The starting design was an 83-residue minibinder, set against a GAF domain-containing protein from Cyanobacteriota.

Target sequence: MIFIFLNIMNLDLQIQSLIDHAPQDGTTPQIVEAIAPALKLLAEQLEHPEYYILQTLDQSWVIQPFINVDQPQIKKRVIYAFSTVEDALSYTNPDADSQVLAIPLPVTHILFQMVVLEMPDSLCFFETPNNFQSATEIKRSEIQELIQVYLQDYQQRRQSKSRKIPPNIA

Starting binder: MKIRVEYIKEDDKSYLKFYLNDDKLIGILYVDDEDIDEGKYEYEEVEYKKDDIDIAVGELKINGKEKPFKLGIDDDDIYKKLF

The predicted pose of the binder on its target:
Amino acid sequence: MIFIFLNIMNLDLQIQSLIDHAPQDGTTPQIVEAIAPALKLLAEQLEHPEYYILQTLDQSWVIQPFINVDQPQIKKRVIYAFSTVEDALSYTNPDADSQVLAIPLPVTHILFQMVVLEMPDSLCFFETPNNFQSATEIKRSEIQELIQVYLQDYQQRRQSKSRKIPPNIA
Amino acid sequence: MKIRVEYIKEDDKSYLKFYLNDDKLIGILYVDDEDIDEGKYEYEEVEYKKDDIDIAVGELKINGKEKPFKLGIDDDDIYKKLF
Repeated sequence: MIFIFLNIMNLDLQIQSLIDHAPQDGTTPQIVEAIAPALKLLAEQLEHPEYYILQTLDQSWVIQPFINVDQPQIKKRVIYAFSTVEDALSYTNPDADSQVLAIPLPVTHILFQMVVLEMPDSLCFFETPNNFQSATEIKRSEIQELIQVYLQDYQQRRQSKSRKIPPNIA
Repeated sequence: MKIRVEYIKEDDKSYLKFYLNDDKLIGILYVDDEDIDEGKYEYEEVEYKKDDIDIAVGELKINGKEKPFKLGIDDDDIYKKLF
């Protein structure tokens, strides 16, 4: 249980970093705070507080095709996240991928980035070192839908508090 | 703030490891040994900006030319999609 407790405290620190780096416009930090439970719920399905992401030098995330051999007509684009730098590097081809970096990123920040990325369909997290046969998948649509639930609840509460039409008195 | 770059050779692979303030690993780049031997990768000082989440920005010399780089999360529009 100590490991699980440390992960929960780490997730709160990760969320605070997102809030602190948000535009200080009086609105965006509150929105991040409102959707933070969505990011934490998703991150709690995962085993590590940080994962390595493959990027090019211009900060572009490496998006890989995924083809299911049983359904090869279905084309899926995934971003792979690795629990160790060694796994990330072993996945690259040095002869073809010499401009690709392995970057450690907080799990909640990876999930948050999927809000803005439109090309990938899923994140696939390799949880076990040296095991590329099994990954935990979180779909981009799952992330966006969960965030939208919390965002709509926040926006509805804010609208109802700021202006009310007086009740009709008979 | 400074990024230290360390050249590592392990087995048949070579890497540049990027450390923020000497101790936090923030990136690893595969490199070709031939390019290192020819001095194609030079890296001395990196401007670090803390305006963006999980990012370091700087320049890396490749083939005698300075190339800017950004590491970490794409800082364009990450918060704008919330609206």

The binder lay across both strands and helices of the target. Its third strand paired backbone to backbone with target A102, and its sixth with target L57. Binder I73 rested against target W61, L105, H109 and Q113. At the binder's C-terminal end, I78, Y79, L82 and F83 covered a largely hydrophobic helical surface that included target I31, F112 and V116.

Every structure and outcome here was computed, and no binding was measured. Each round edited the best design so far, called the parent.

## Round 1: Position 74

The opening edit was D to R at binder position 74, a loop aspartate that grazed target Q59 and Q113. The variant ranked lower and was dropped. It gave no reliable pose, so whether the charge reversal or the longer side chain was responsible remained unclear.

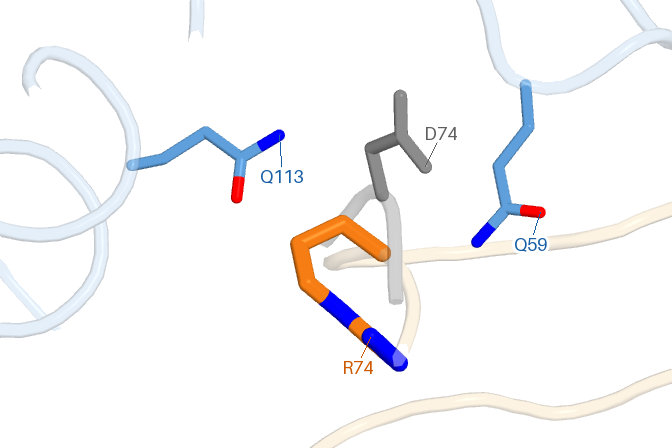
D to R at position 74 near target Q59 and Q113, with the old side chain in gray, the new one in orange and target residues in blue. Throughout, dashed lines are the polar contacts of just the one model drawn; the description keeps to bonds found in a majority of the models.

## Round 2: Position 30

Next came Y to A at position 30, in the binder's third strand, where the tyrosine leaned on target P94. Predicted binding was stronger, and this variant became the parent. Alanine made no lasting contact with the target. Perhaps the bulky ring had hindered the strand's fit beside the target loop, though the contacts alone did not explain the gain.

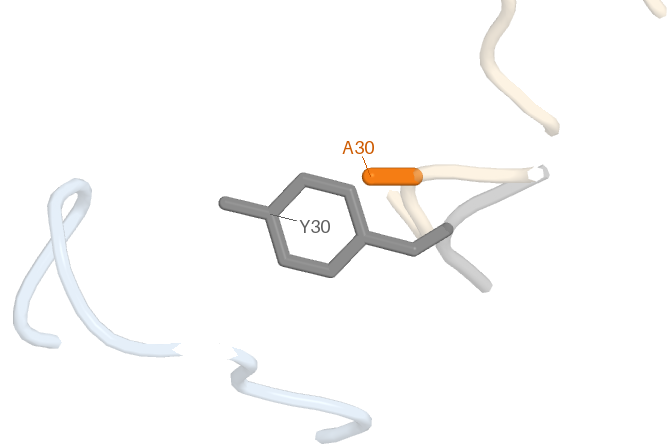
Y to A at position 30, with the old binder overlaid on the new pose.

## Round 3: Position 70

This round changed K to S at position 70, in the sixth strand. The lysine paired its backbone with target L57 and Q59, and also packed against and hydrogen-bonded to Q59. The variant scored far below the parent, and no trustworthy pose emerged. Serine can make the same backbone bonds, so the long side chain may have helped hold the pairing in place.

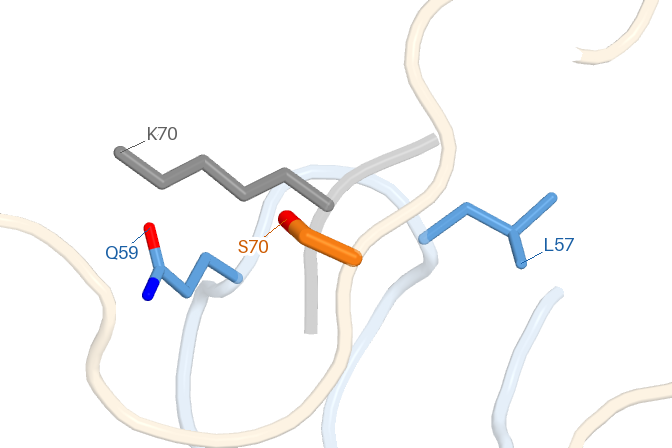
K to S at position 70, overlaid on the earlier pose beside target L57 and Q59.

## Round 4: Position 24

The edit was K to Y at position 24, where the third-strand lysine hydrogen-bonded to target Y52 and touched V85. It was predicted to destabilize the complex severely. The pose became uncertain; possibly a rigid ring could not fit where a flexible amine had reached.

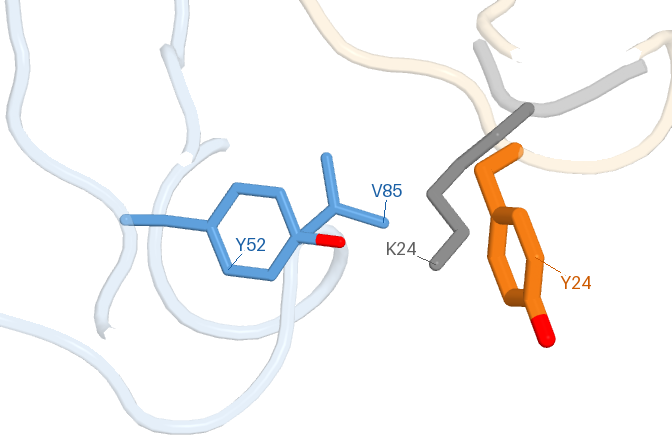
K to Y at position 24, with target Y52 and V85.

## Round 5: Position 54

In a binder loop, D to F at position 54 replaced an aspartate that lay against target L105 and P106 and hydrogen-bonded to H109. The ranking was about the same, and the parent stayed. Phenylalanine found no steady partner, which suggested that the aspartate's contacts had contributed little.

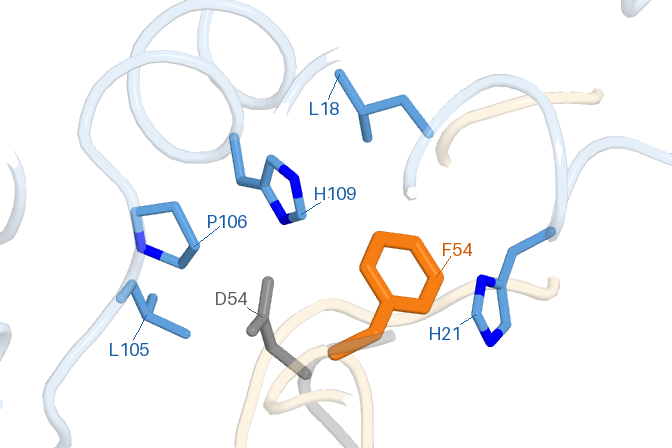
D to F at position 54, with target L18, H21, L105, P106 and H109.

## Round 6: Position 72

Then came G to H at position 72, just past the sixth strand, where the glycine backbone hydrogen-bonded to target Q55 and Q59. Predicted binding was much weaker. The variant could not be placed with confidence. Glycine permits close approach and unusual backbone angles, and histidine may have denied the loop either one.

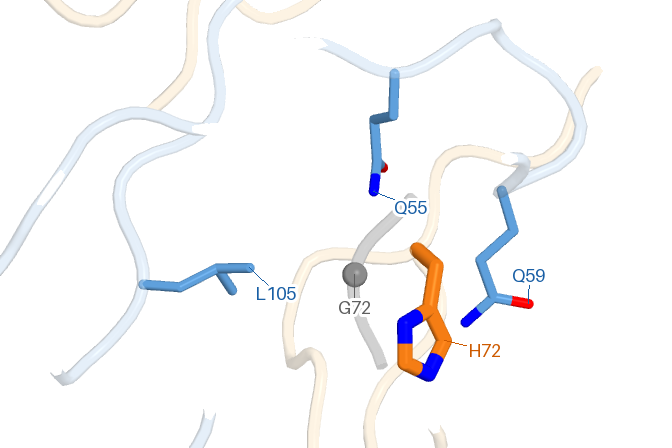
G to H at position 72, overlaid on the earlier pose near target Q55, Q59 and L105.

## Round 7: Position 26

The edit I to N at position 26 fell on a third-strand residue whose backbone paired with target A102. This design ranked worse than the parent. Asparagine kept the pairing, added a hydrogen bond to the A102 backbone and touched V85. However, binder K81 lost target V115, and binder F83 lost T27 and T28. The extra bond apparently did not make up for a looser fit at the far end.

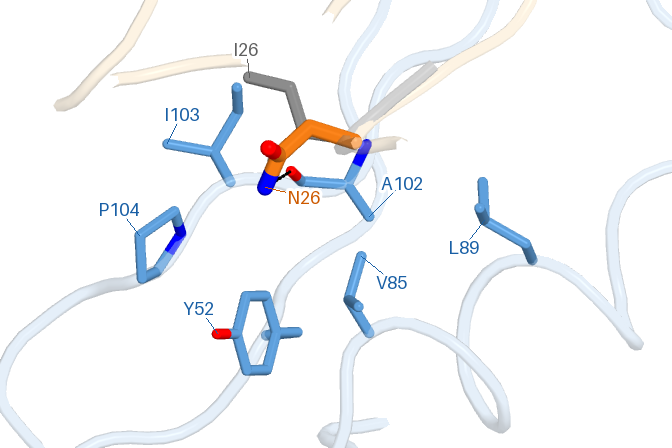
I to N at position 26, with target residues including V85, L89 and A102.

## Round 8: Position 75

In the binder's second helix, the edit was D to L at position 75, where the aspartate had no consistent target contact. The variant scored far above the parent and replaced it. Leucine packed against target L18 and H21, while binder L82 gained V115 and V116. Some contacts went, including the bond from binder D54 to target H109. Most likely, a nonpolar side chain filled out the helical interface where a carboxylate would have been costly to bury.

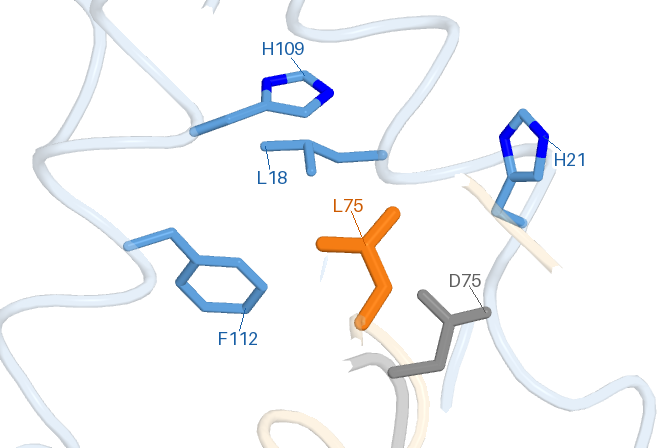
D to L at position 75, with target L18, H21, H109 and F112.

## Round 9: Position 31

This round tried V to I at position 31, a binder loop residue that brushed target P94. Predicted binding hardly changed, and the edit was not kept. Isoleucine brushed P94 just as lightly, so its extra carbon seemed to find nothing to fill.

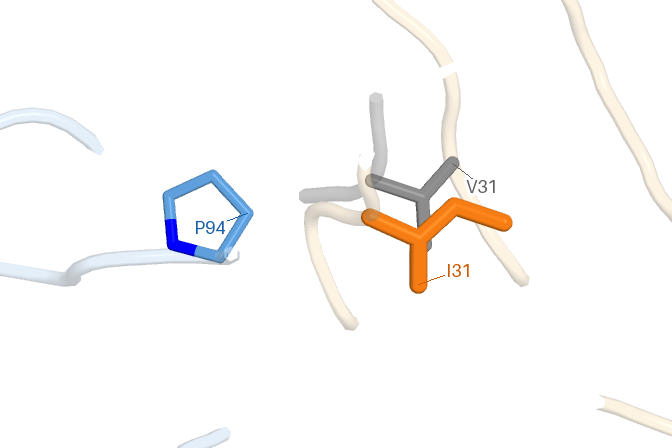
V to I at position 31, beside target P94.

## Round 10: Position 73

The edit I to A at position 73 shortened a loop side chain nestled among target W61, L105, H109 and Q113. The design ranked lower. Alanine only skimmed Q59, L105 and Q113, and neighboring binder G72 lost its backbone bond to target Q55. The site probably needed more hydrophobic bulk than a methyl group could supply.

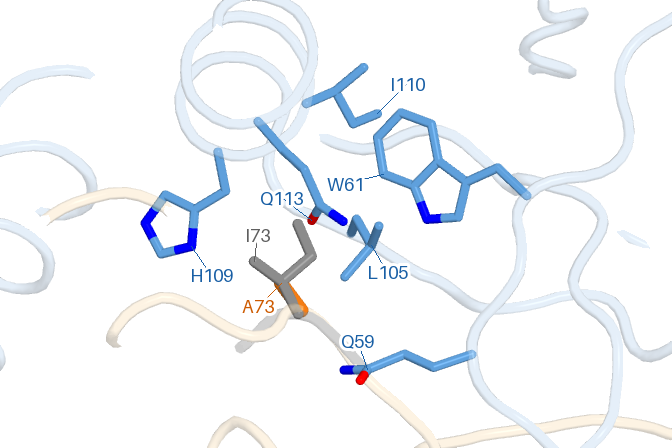
I to A at position 73, with target residues including W61, L105, H109 and Q113.

## Round 11: Position 29

Back in the third strand, L to E at position 29 replaced a leucine lying on target Q99, V100 and L101. The change was predicted to destabilize the complex greatly. Glutamate ended up against V85, binder L25 moved onto target L57 and L101, and binder F18 lost L101. The binder seemed to have reseated itself, plausibly to avoid burying a charge on that hydrophobic strand.

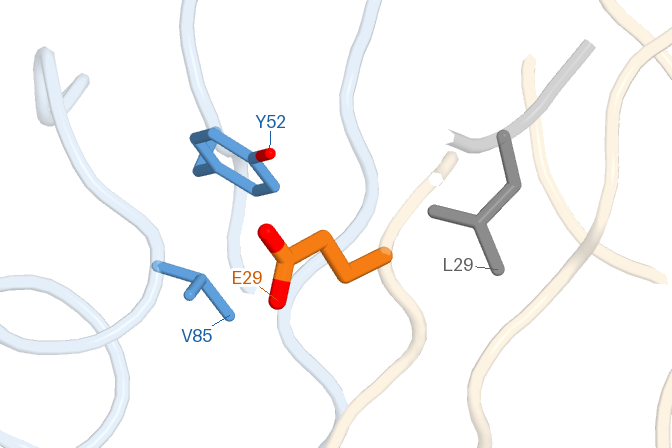
L to E at position 29, with the old binder overlaid on the new pose near target Y52 and V85.

## Round 12: Positions 31 and 40

Two loop edits came together: V to S at position 31 and K to T at position 40. The old residues made glancing contact with target P94 and Q99, respectively. The pair ranked far worse than the parent. Neither new residue held a target contact, and binder I53 and I62 lost target H21 and Q99. These changes did not explain so large a drop, and neither edit could be singled out.

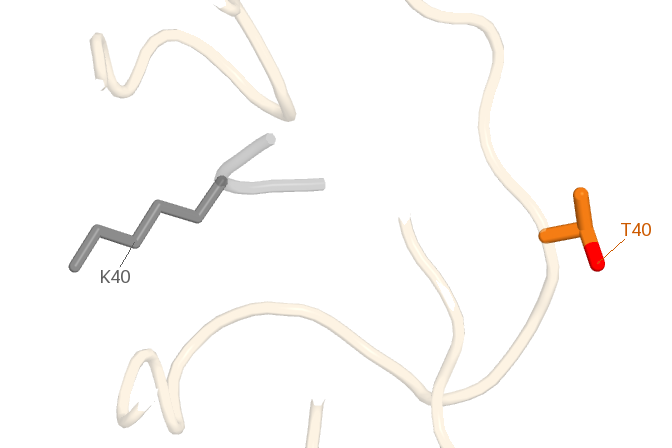
K to T at position 40, with the old binder overlaid on the new pose.

## Round 13: Position 32

The edit was D to E at position 32, a loop aspartate that touched target P94 and sat near the like-charged D95. The variant scored about level with the parent, which was retained. Glutamate kept both the contact and the charge, so any repulsion presumably remained.

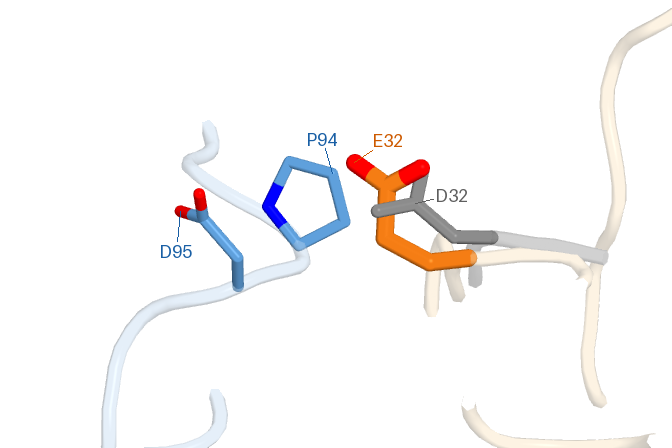
D to E at position 32, with target P94 and D95.

## Round 14: Position 53

Next was I to S at position 53, where the loop isoleucine rested on target H21. The ranking barely moved, and the parent again stayed. Serine scarcely reached H21, and binder G72 lost its bond to target Q55. Packing from this loop appeared to be dispensable.

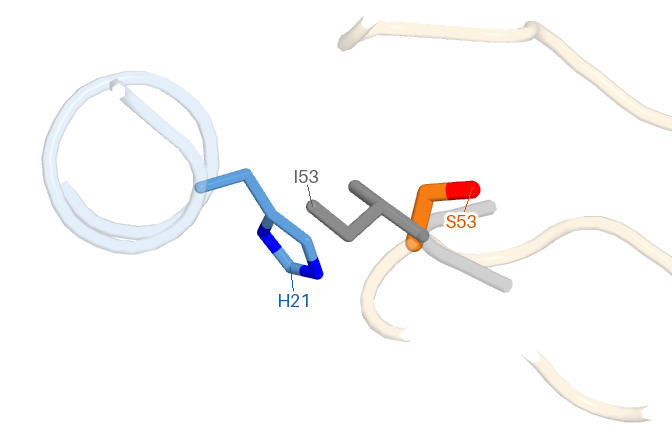
I to S at position 53, beside target H21.

## Round 15: Position 25

The edit L to R at position 25 changed a third-strand leucine that only just met target P104. Predicted binding was far weaker. Arginine lay loosely by V85 and L89, and the backbone pairing with target A102 passed from binder I28 to I26. That suggested the strand had slipped out of register, perhaps because the large charged side chain could not be housed in leucine's place.

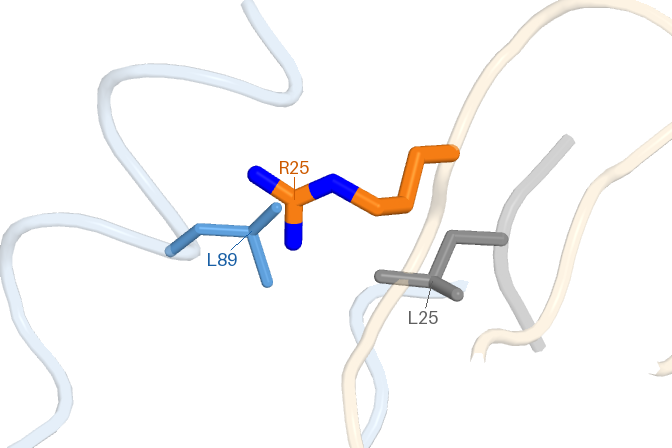
L to R at position 25, with the old binder overlaid on the new pose near target L89.

## Round 16: Positions 9 and 55

This round combined K to E at position 9 with I to S at position 55. The first-strand lysine had no regular target contact, and the fifth-strand isoleucine grazed target Q59. The design ranked higher, and both edits were carried forward. Glutamate made no steady contact either, while serine hydrogen-bonded to Q59; binder K70 lost a backbone bond to target Q55. A small hydroxyl plausibly suited the glutamine better, but neither edit was tested alone.

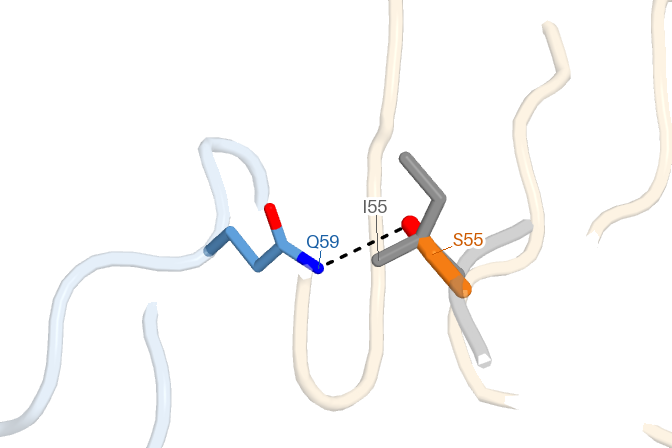
I to S at position 55, beside target Q59.

## Round 17: Positions 62 and 78

The edits were I to L at position 62, in the fifth strand against target Q99, and I to V at position 78, in the second helix against F112, Q113 and V116. Together they scored far below the parent. Both new residues kept those partners, but binder L75 lost target L18 and H21, and binder L82 traded V116 for I31. The helix may have shifted, although either edit could have been responsible.

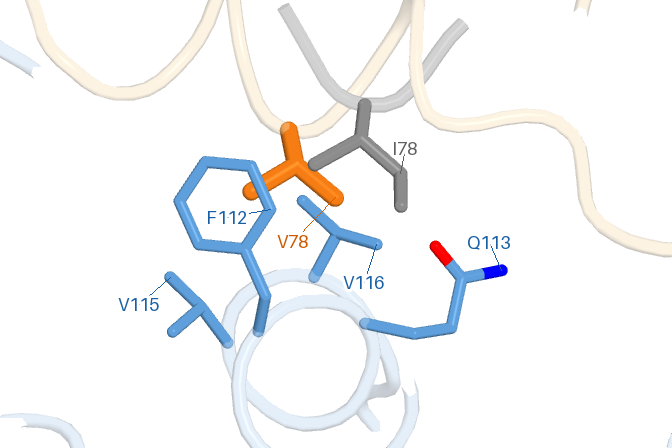
I to V at position 78, with target F112, Q113, V115 and V116.

## Round 18: Positions 28 and 83

Here I to V at position 28 accompanied F to L at position 83. The isoleucine touched target V85 and paired with A102, and the terminal phenylalanine lay on target T28, I31 and V32. Predicted binding was essentially unchanged, so the parent stood. Valine preserved its contacts and added L89, while leucine only skimmed the target. Gains nearby, such as binder I78 reaching target V115, may have offset that loss.

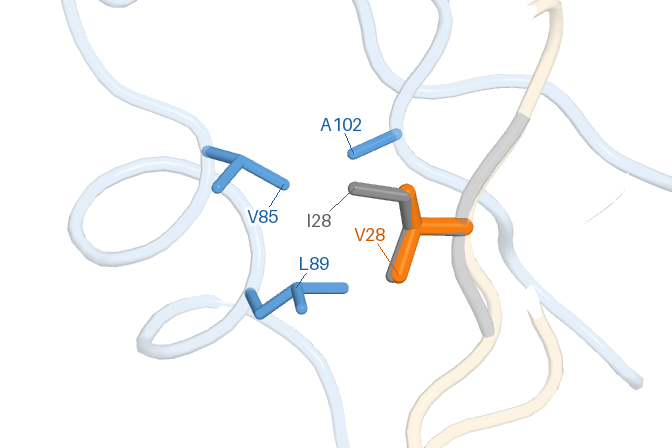
I to V at position 28, with target V85, L89 and A102.

## What the target wants

The best design came from round 16. It carried K to E at position 9, Y to A at 30, I to S at 55 and D to L at 75. It ranked far above the start, with a confidently predicted interface.

Final binder: MKIRVEYIEEDDKSYLKFYLNDDKLIGILAVDDEDIDEGKYEYEEVEYKKDDIDSAVGELKINGKEKPFKLGIDLDDIYKKLF

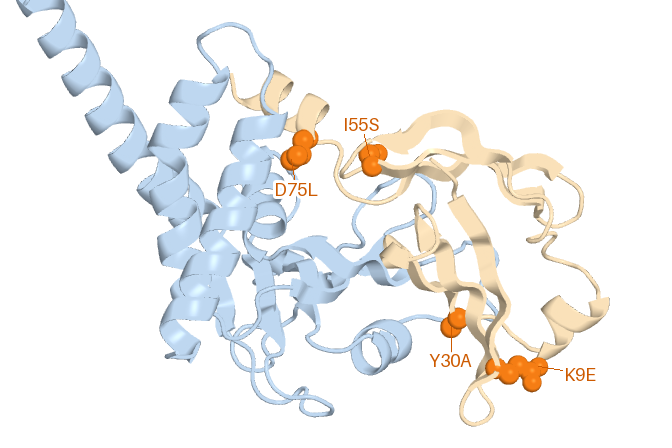
The final complex, with the target in pale blue, the binder in pale orange and side chains that differ from the start as orange spheres.

On the target's helices, the predictions favored hydrophobic coverage: leucine at binder position 75 against target L18 and H21, and isoleucine at 73 against W61, L105 and H109. Binder I78, Y79 and L82 covered target F112, although none was changed alone.

Along the target's strands and adjoining loops, they favored backbone pairing with suitable side chains around it. Binder I28 paired with target A102, flanked by nonpolar L25, I26 and L29. Binder K70 paired with target L57 and Q59, with the long lysine preferred to serine and glycine preferred to histidine at 72. Small residues suited position 30 and, less certainly, 55, while positions 53 and 54 tolerated very different side chains.

The predictions argued against charge at binder positions 25 and 29, asparagine at 26, tyrosine at 24, arginine at 74, and trimming position 73 to alanine. Above all, they favored keeping the third strand in register and the second helix closely packed against the target.